A tryptophan marks the site of interest, sitting on a helix with a phenylalanine beside it and a pair of aspartates one turn away. It belongs to the target, a Lacticaseibacillus paracasei protein containing a putative MazG NTP pyrophosphohydrolase catalytic core domain. The binder is a nanobody.

Target sequence: MNGKEFEALLDDVKNQLKTIRMYANTGDDGNAHGYEDDLYWFVMNAIREKNMTMEQAKQLINESFKARDIDFSHWYE

Starting nanobody: QVQLQESGGGLVQAGGSLRLSCAASGSSVFGLSMTWYRQAPGKQREWVATMDIFGDTEYASSVEGRFTLSRDNAKNTVYLQMNSLKPEDTAVYYCNLERRRADYWGQGTQVTVSS

Here is the predicted structure of the unmutated complex.
Amino acid sequence: MNGKEFEALLDDVKNQLKTIRMYANTGDDGNAHGYEDDLYWFVMNAIREKNMTMEQAKQLINESFKARDIDFSHWYE
Amino acid sequence: QVQLQESGGGLVQAGGSLRLSCAASGSSVFGLSMTWYRQAPGKQREWVATMDIFGDTEYASSVEGRFTLSRDNAKNTVYLQMNSLKPEDTAVYYCNLERRRADYWGQGTQVTVSS
Repeated sequence: MNGKEFEALLDDVKNQLKTIRMYANTGDDGNAHGYEDDLYWFVMNAIREKNMTMEQAKQLINESFKARDIDFSHWYE
Repeated sequence: QVQLQESGGGLVQAGGSLRLSCAASGSSVFGLSMTWYRQAPGKQREWVATMDIFGDTEYASSVEGRFTLSRDNAKNTVYLQMNSLKPEDTAVYYCNLERRRADYWGQGTQVTVSS
């Protein structure tokens, strides 16, 4: 995949992480969790539908998994 | 729960412009396909424009070159910029959000273009 195109996808993931973090910081764990799921859906579809290298795919996945480190309930209780 | 709220409709003279908004809650617009439809009285619902999850856009031939989709992920909102409006653009405009395997609809916003 072209480097500029890949960087745009990666920036989209980083911006979604900021949105997830914002909801987590306000205690809105429901939205944080929903946006985390949407982030994983986006990454899976990008890998499926875009022509990227394994290195690019791994980088995109690793960036998205930073959502697991954000402090909110990843469970609905 | 996913909810959509359209806004920005109104009365405008032919040749004028409006910007419609579709604000989403309960889901990000980031991972979703967003479509605008319109329906005039006594007519079937008509596809207007679609933005896929990557932001790529497609338009009906009747609006191409006049209407533009855009997305603001920070505001979780999709916009339809409507320029060079014609009386035949008069309709209720609906946004539709396809999230994975389900469709969600807003209640619509009225656009009326006077000659």

Every complex here is a computed model, and every binding outcome is predicted, not measured. Residues are numbered sequentially along each chain, without an antibody scheme. Each trial mutates the reference, the best design so far, which begins as the starting nanobody.

Trial 1 makes F30V in CDR1. The starting nanobody cannot be placed reliably on the target, so its Phe30 has no assignable partners. The predicted effect is negative. The valine variant's placement is also uncertain, leaving no contacts to explain the result.

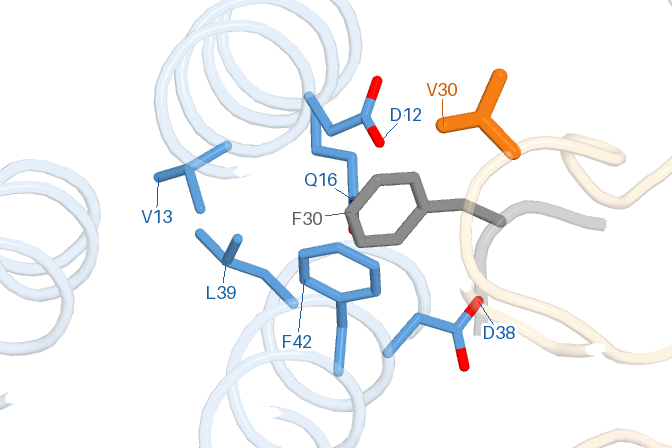
F30V, with the old side chain gray, the new one orange and target residues, including Gln16 and Phe42, blue. The close-ups each come from a single predicted structure, whose polar contacts are dashed; the text follows the consensus of the predictions, so the two can differ.

Trial 2, G31T+R100K, changes CDR1 and CDR3 at positions with no defined contacts yet. It scores below the reference. No dependable complex emerges, and the effects of threonine and lysine cannot be separated.

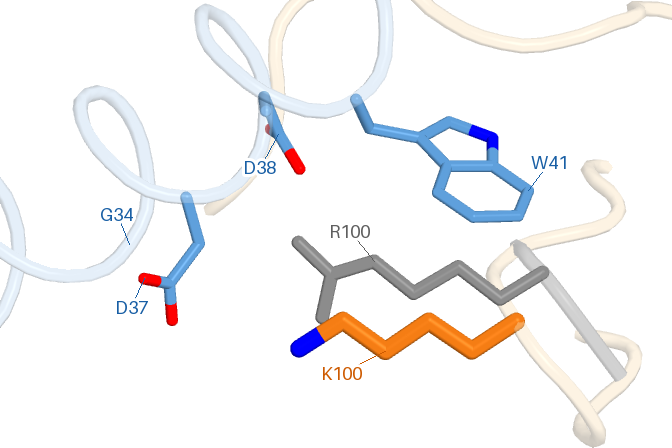
R100K with target Gly34, Asp37, Asp38 and Trp41.

Trial 3, G26Y+D56G, adds a ring to CDR1 and removes a charge from CDR2, again where the partners are unknown. The pair is predicted to be neutral. Placement stays unresolved, and the starting nanobody remains the reference.

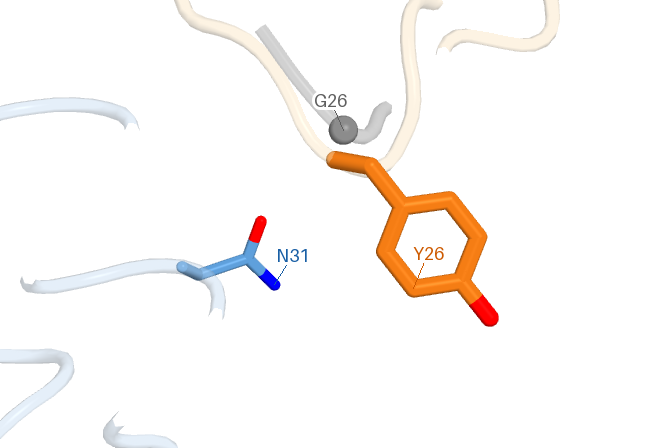
G26Y with the target's Asn31.

Trial 4, G31N, gives an amide side chain to a CDR1 glycine that has no established contacts. The predicted effect is positive, and this variant becomes the reference. The nanobody now adopts a credible pose, its Asn31 hydrogen bonding to target Gln16 and resting against Gln16 and Phe42. An amide can both donate and accept hydrogen bonds, so pairing with glutamine plausibly helps locate the loop.

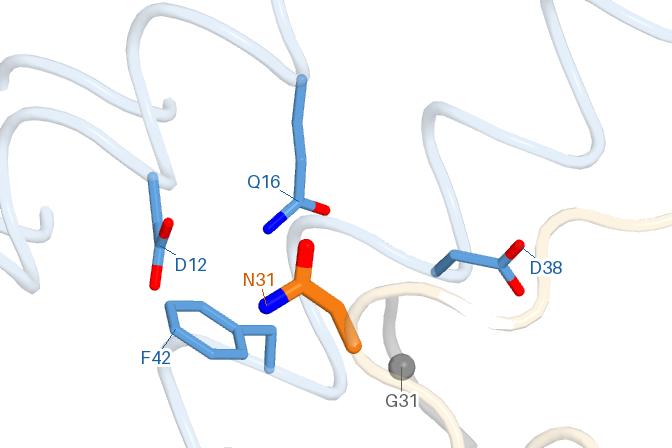
G31N with target Asp12, Gln16, Asp38 and Phe42.

Trial 5 makes S28L in CDR1, where Ser28 lies against target Tyr35 and forms a backbone hydrogen bond with it. The variant scores far above the reference and replaces it. Leu28 keeps both interactions, while binder Arg100 gains packing against target Asp38. Leucine probably covers the tyrosine ring better than serine does, and may help seat CDR3 as well.

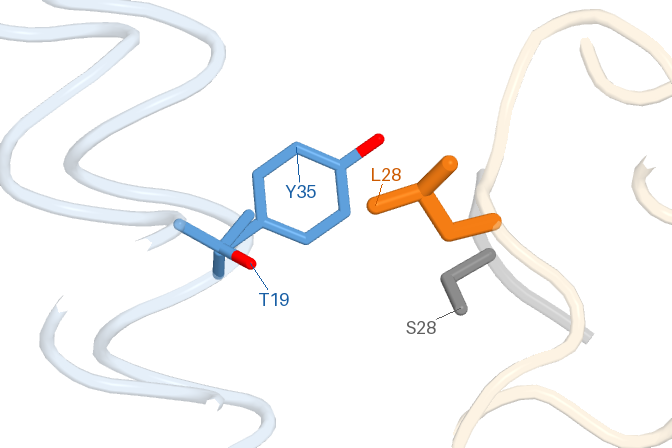
S28L with target Thr19 and Tyr35.

Trial 6 tests I53M in CDR2, where Ile53 contacts target Phe42 and Asn45. The mutation is predicted to be neutral and is not kept. Methionine meets the same residues, suggesting that this patch accepts either hydrophobic shape.

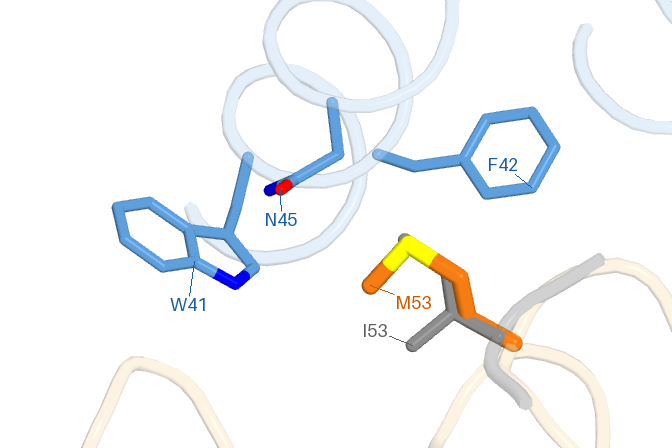
I53M with target Trp41, Phe42 and Asn45.

Trial 7, L32Q, replaces a CDR1 leucine that only grazes target Asp38. It is predicted to be deleterious. Gln32 hydrogen bonds to Asp38, and binder Leu28 reaches target Thr19. However, Leu28 loses its backbone bond to Tyr35, and binder Asn31 and Arg100 lose their packing against target Phe42 and Asp38, respectively. In this setting, the new bond seems to come at the expense of the surrounding fit.

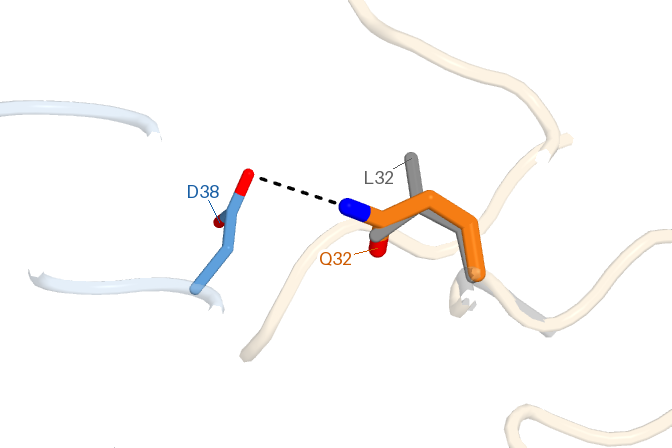
L32Q with target Asp38.

Trial 8 makes R99Y+R100H in CDR3. Both arginines press against target Asp38 and form salt bridges with it. Arg100 also lies along target Asp37 and Trp41 and hydrogen bonds to the backbone of Gly34. The predicted effect is strongly negative. The complex becomes uncertain, plausibly because neither tyrosine nor a mostly uncharged histidine supplies the positive charge that complements this acidic patch.

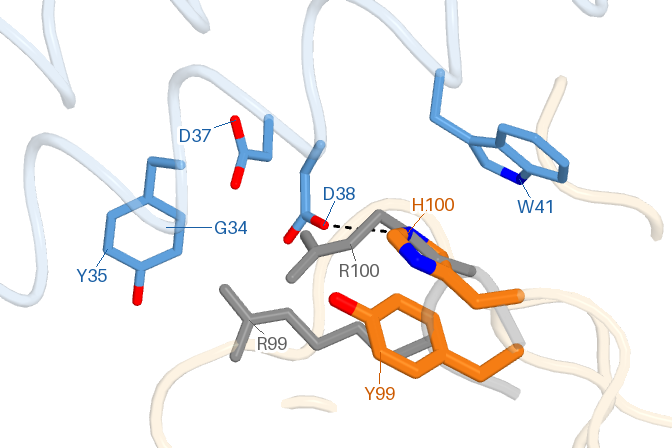
R99Y+R100H with target Gly34, Tyr35, Asp37, Asp38 and Trp41.

Trial 9, L28Y+L32F, puts aromatic rings in place of the leucine on target Tyr35 and the one skimming Asp38. It scores far below the reference. No reliable pose remains. The rings may crowd CDR1 against the target, though neither can be blamed individually.

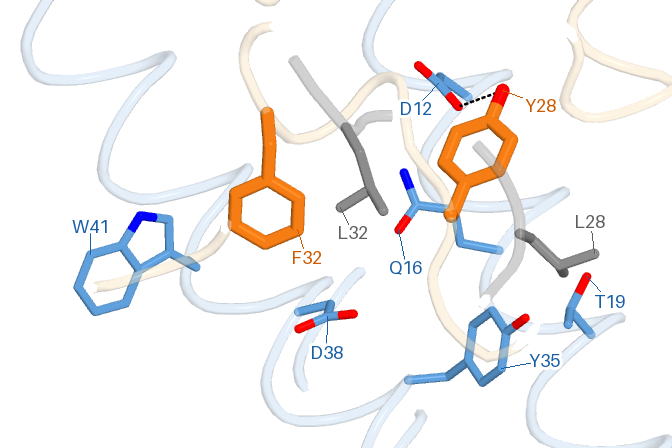
L28Y+L32F with target residues including Thr19, Tyr35 and Asp38.

Trial 10, D56E, lengthens the CDR2 aspartate that forms a salt bridge with target Lys50. The prediction is essentially unchanged, so Asp56 stays. Glu56 makes only glancing contact with the lysine, and binder Phe30 loses its packing against target Asp12. The exact geometry of this salt bridge appears to matter little.

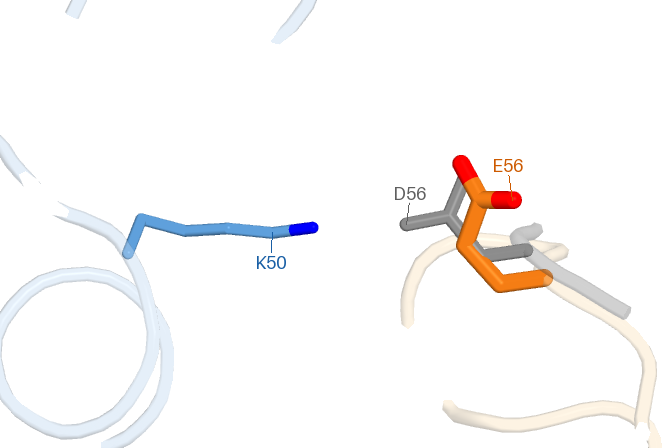
D56E with target Lys50.

Trial 11, R101G, removes a CDR3 side chain that merely brushes target Trp41. The variant scores level with the reference and is set aside. Glycine retains the same faint contact, which suggests that this arginine contributes little to the interface.

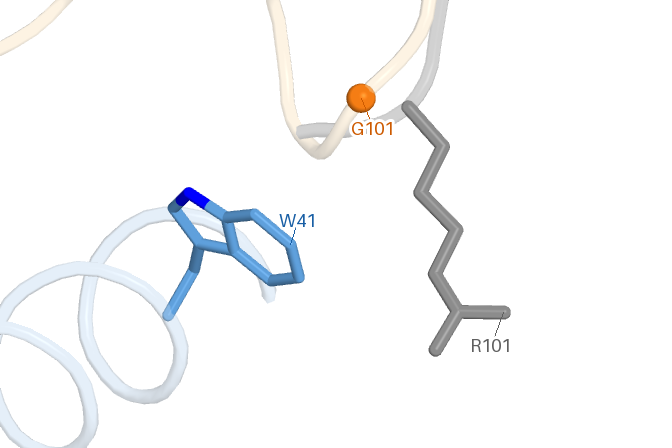
R101G with target Trp41.

Trial 12 combines S27W+F54L+R100H. Binder Ser27 hardly meets target Tyr35, Phe54 nestles among target Leu9, Phe42, Asn45, Ala46 and Lys50, and Arg100 engages the acidic patch. The combination is predicted to be strongly deleterious. Trp27 lies against target Asn31, Gly34 and Tyr35 and hydrogen bonds to Asp38, while binder Ile53 reaches Trp41. Leu54 trades target Leu9 for Glu49. His100 touches Asp37 and hydrogen bonds to Asp38, but lacks the salt bridge and the links to Gly34 and Trp41. Binder Phe30 and Arg99 also lose some packing. The added contacts apparently cannot replace those given up.

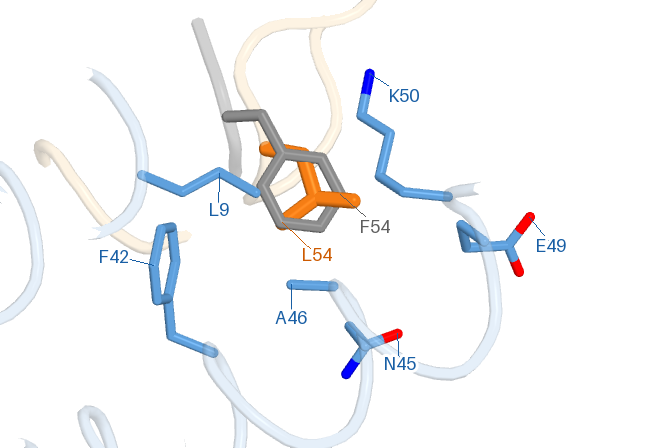
F54L with target Leu9, Phe42, Asn45, Ala46, Glu49 and Lys50.

Trial 13 makes F54L alone, changing only the CDR2 ring that spans target Leu9 and the stretch from Phe42 to Lys50. It scores far below the reference. Leu54 picks up Glu49 but loses Leu9 and Asn45, and binder Phe30 and Arg100 no longer pack against target Asp12 and Asp38, respectively. Hydrophobic character alone thus seems insufficient: the broad, flat ring probably fills this surface in a way that leucine cannot.

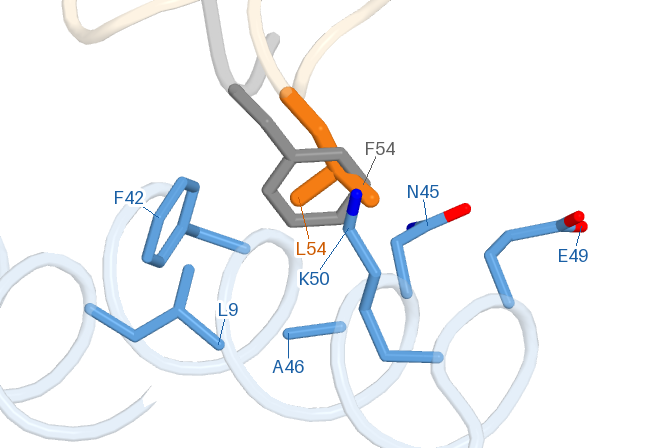
F54L with target residues including Leu9, Phe42, Asn45 and Glu49.

Trial 14 reworks CDR1 with L28M+F30I+N31I. In the reference, Leu28 sits on target Tyr35, and Phe30 touches target Asp12, Asn15 and Gln16. Binder Asn31 hydrogen bonds to Asp12 and Gln16 and contacts Phe42. The predicted effect is large and negative, and the nanobody can no longer be placed with confidence. Isoleucine's inability to reproduce the amide's bonds is one possible cause, although the other mutations may contribute.

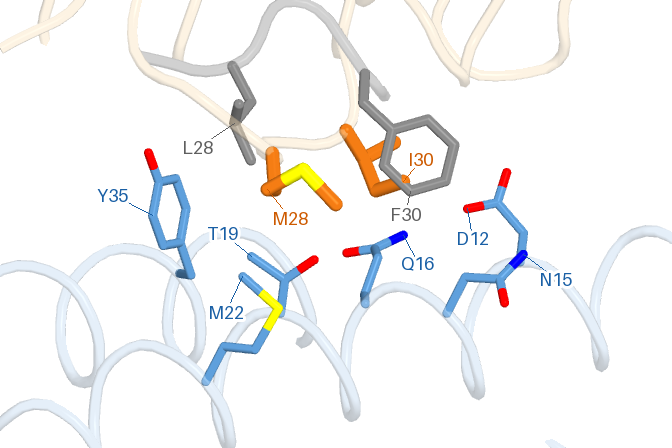
L28M+F30I with target residues including Asp12, Gln16 and Tyr35.

Trial 15, L28R+R100V, alters the leucine on target Tyr35 and the arginine on Asp37, Asp38 and Trp41. It is predicted to be highly deleterious. Without a trustworthy pose, only chemistry suggests a reason: a nonpolar contact becomes charged, while a salt-bridging residue becomes short and nonpolar.

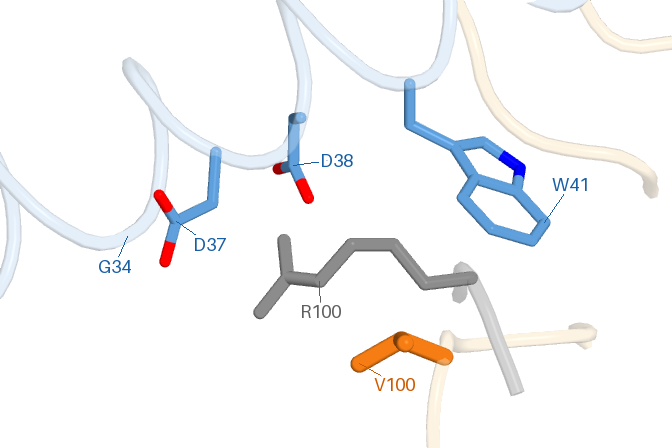
R100V laid onto the reference's pose, with target Gly34, Asp37, Asp38 and Trp41.

Trial 16, N31F+I53L+F54L, changes the amide bonded to target Asp12 and Gln16, along with the CDR2 pair on Phe42 and Asn45. The variant scores far below the reference and has no well-defined placement. F54L is already costly alone, so this says little about the other two mutations.

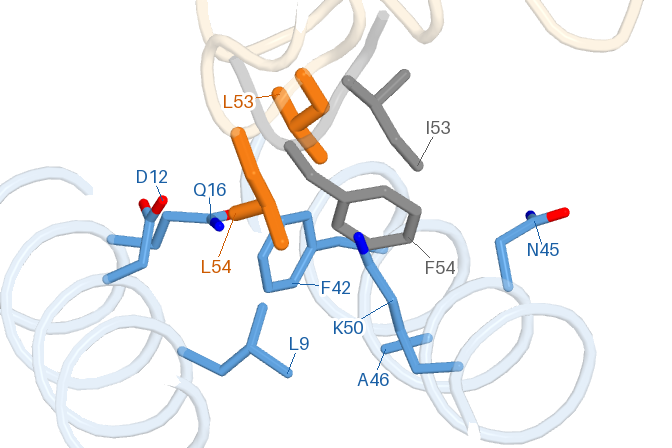
I53L+F54L laid onto the reference's pose, with target residues including Leu9, Phe42 and Asn45.

Trial 17 combines M34I+I53M+R101G. Binder Met34 has no persistent target contact, Ile53 rests on target Phe42 and Asn45, and Arg101 brushes Trp41. The set is predicted to be beneficial, and all three mutations enter the reference. Contacts at these positions stay the same, and binder Phe30 loses its packing against target Asp12, so the contacts do not explain the gain. Since I53M and R101G are each neutral alone, Ile34 may help by shaping the nanobody internally, or the mutations may act together.

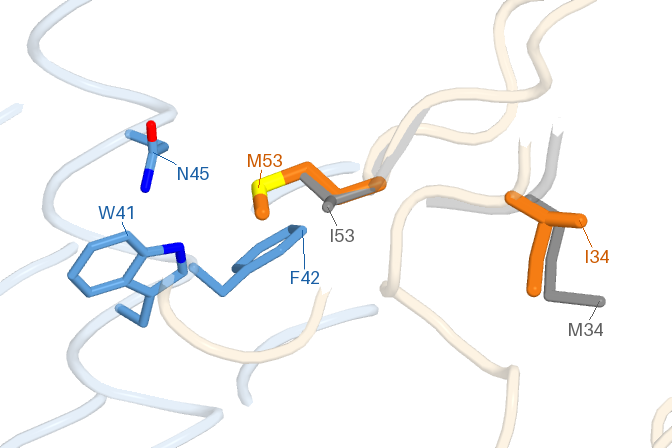
M34I+I53M with target Trp41, Phe42 and Asn45.

Trial 18 makes F30V+L32Q, where Phe30 now leans on target Gln16 and Leu32 grazes Asp38. The pair scores above the reference and is kept. Val30 has no lasting target contact, while Gln32 hydrogen bonds to Asp38 without the losses seen in trial 7. Each mutation is unfavorable alone in an earlier design. The smaller valine may give the loop room to accommodate glutamine, but the mutations adopted in between could also be responsible.

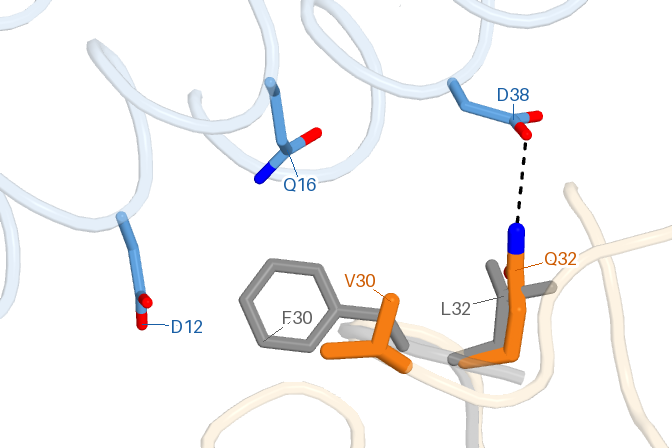
F30V+L32Q with target Asp12, Gln16 and Asp38.

The best design overall is therefore S28L+F30V+G31N+L32Q+M34I+I53M+R101G. It scores far above the starting nanobody and has a confidently modelled interface.

Final sequence: QVQLQESGGGLVQAGGSLRLSCAASGSLVVNQSITWYRQAPGKQREWVATMDMFGDTEYASSVEGRFTLSRDNAKNTVYLQMNSLKPEDTAVYYCNLERRGADYWGQGTQVTVSS

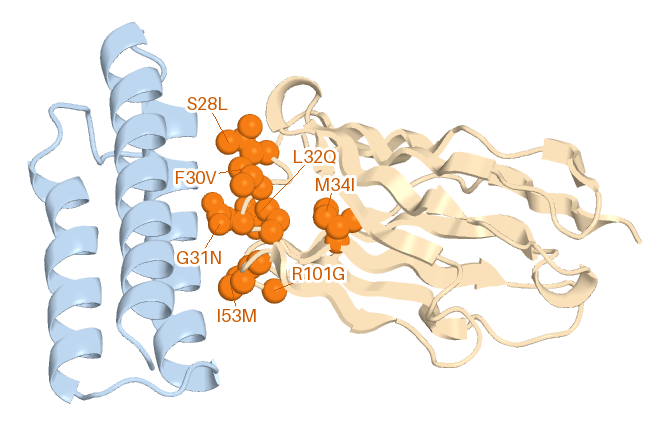
The final complex, with the target pale blue, the binder pale orange and side chains that differ from the start as orange spheres.

Against this target, the predictions favor a binder that engages the helical surface with all three loops. In CDR1, they favor leucine at position 28 against target Tyr35, and a small amide at 31 pairing with target Gln16 beside Phe42. In CDR2, they favor phenylalanine at 54, reaching from target Leu9 to Phe42 and Asn45, supported by isoleucine or methionine at 53. In CDR3, they favor arginines at 99 and 100 facing target Asp38, although neither is ever mutated alone. Glutamine at binder position 32 can also bond to Asp38, but its value depends on the surrounding sequence. Position 56 accepts either acidic residue, and 101 tolerates glycine. The predictions argue most directly against shrinking the ring at 54 to leucine. They also disfavor combinations that strip the charge from 99 and 100, replace the amide at 31 with a hydrophobic group, or put aromatic rings at both 28 and 32.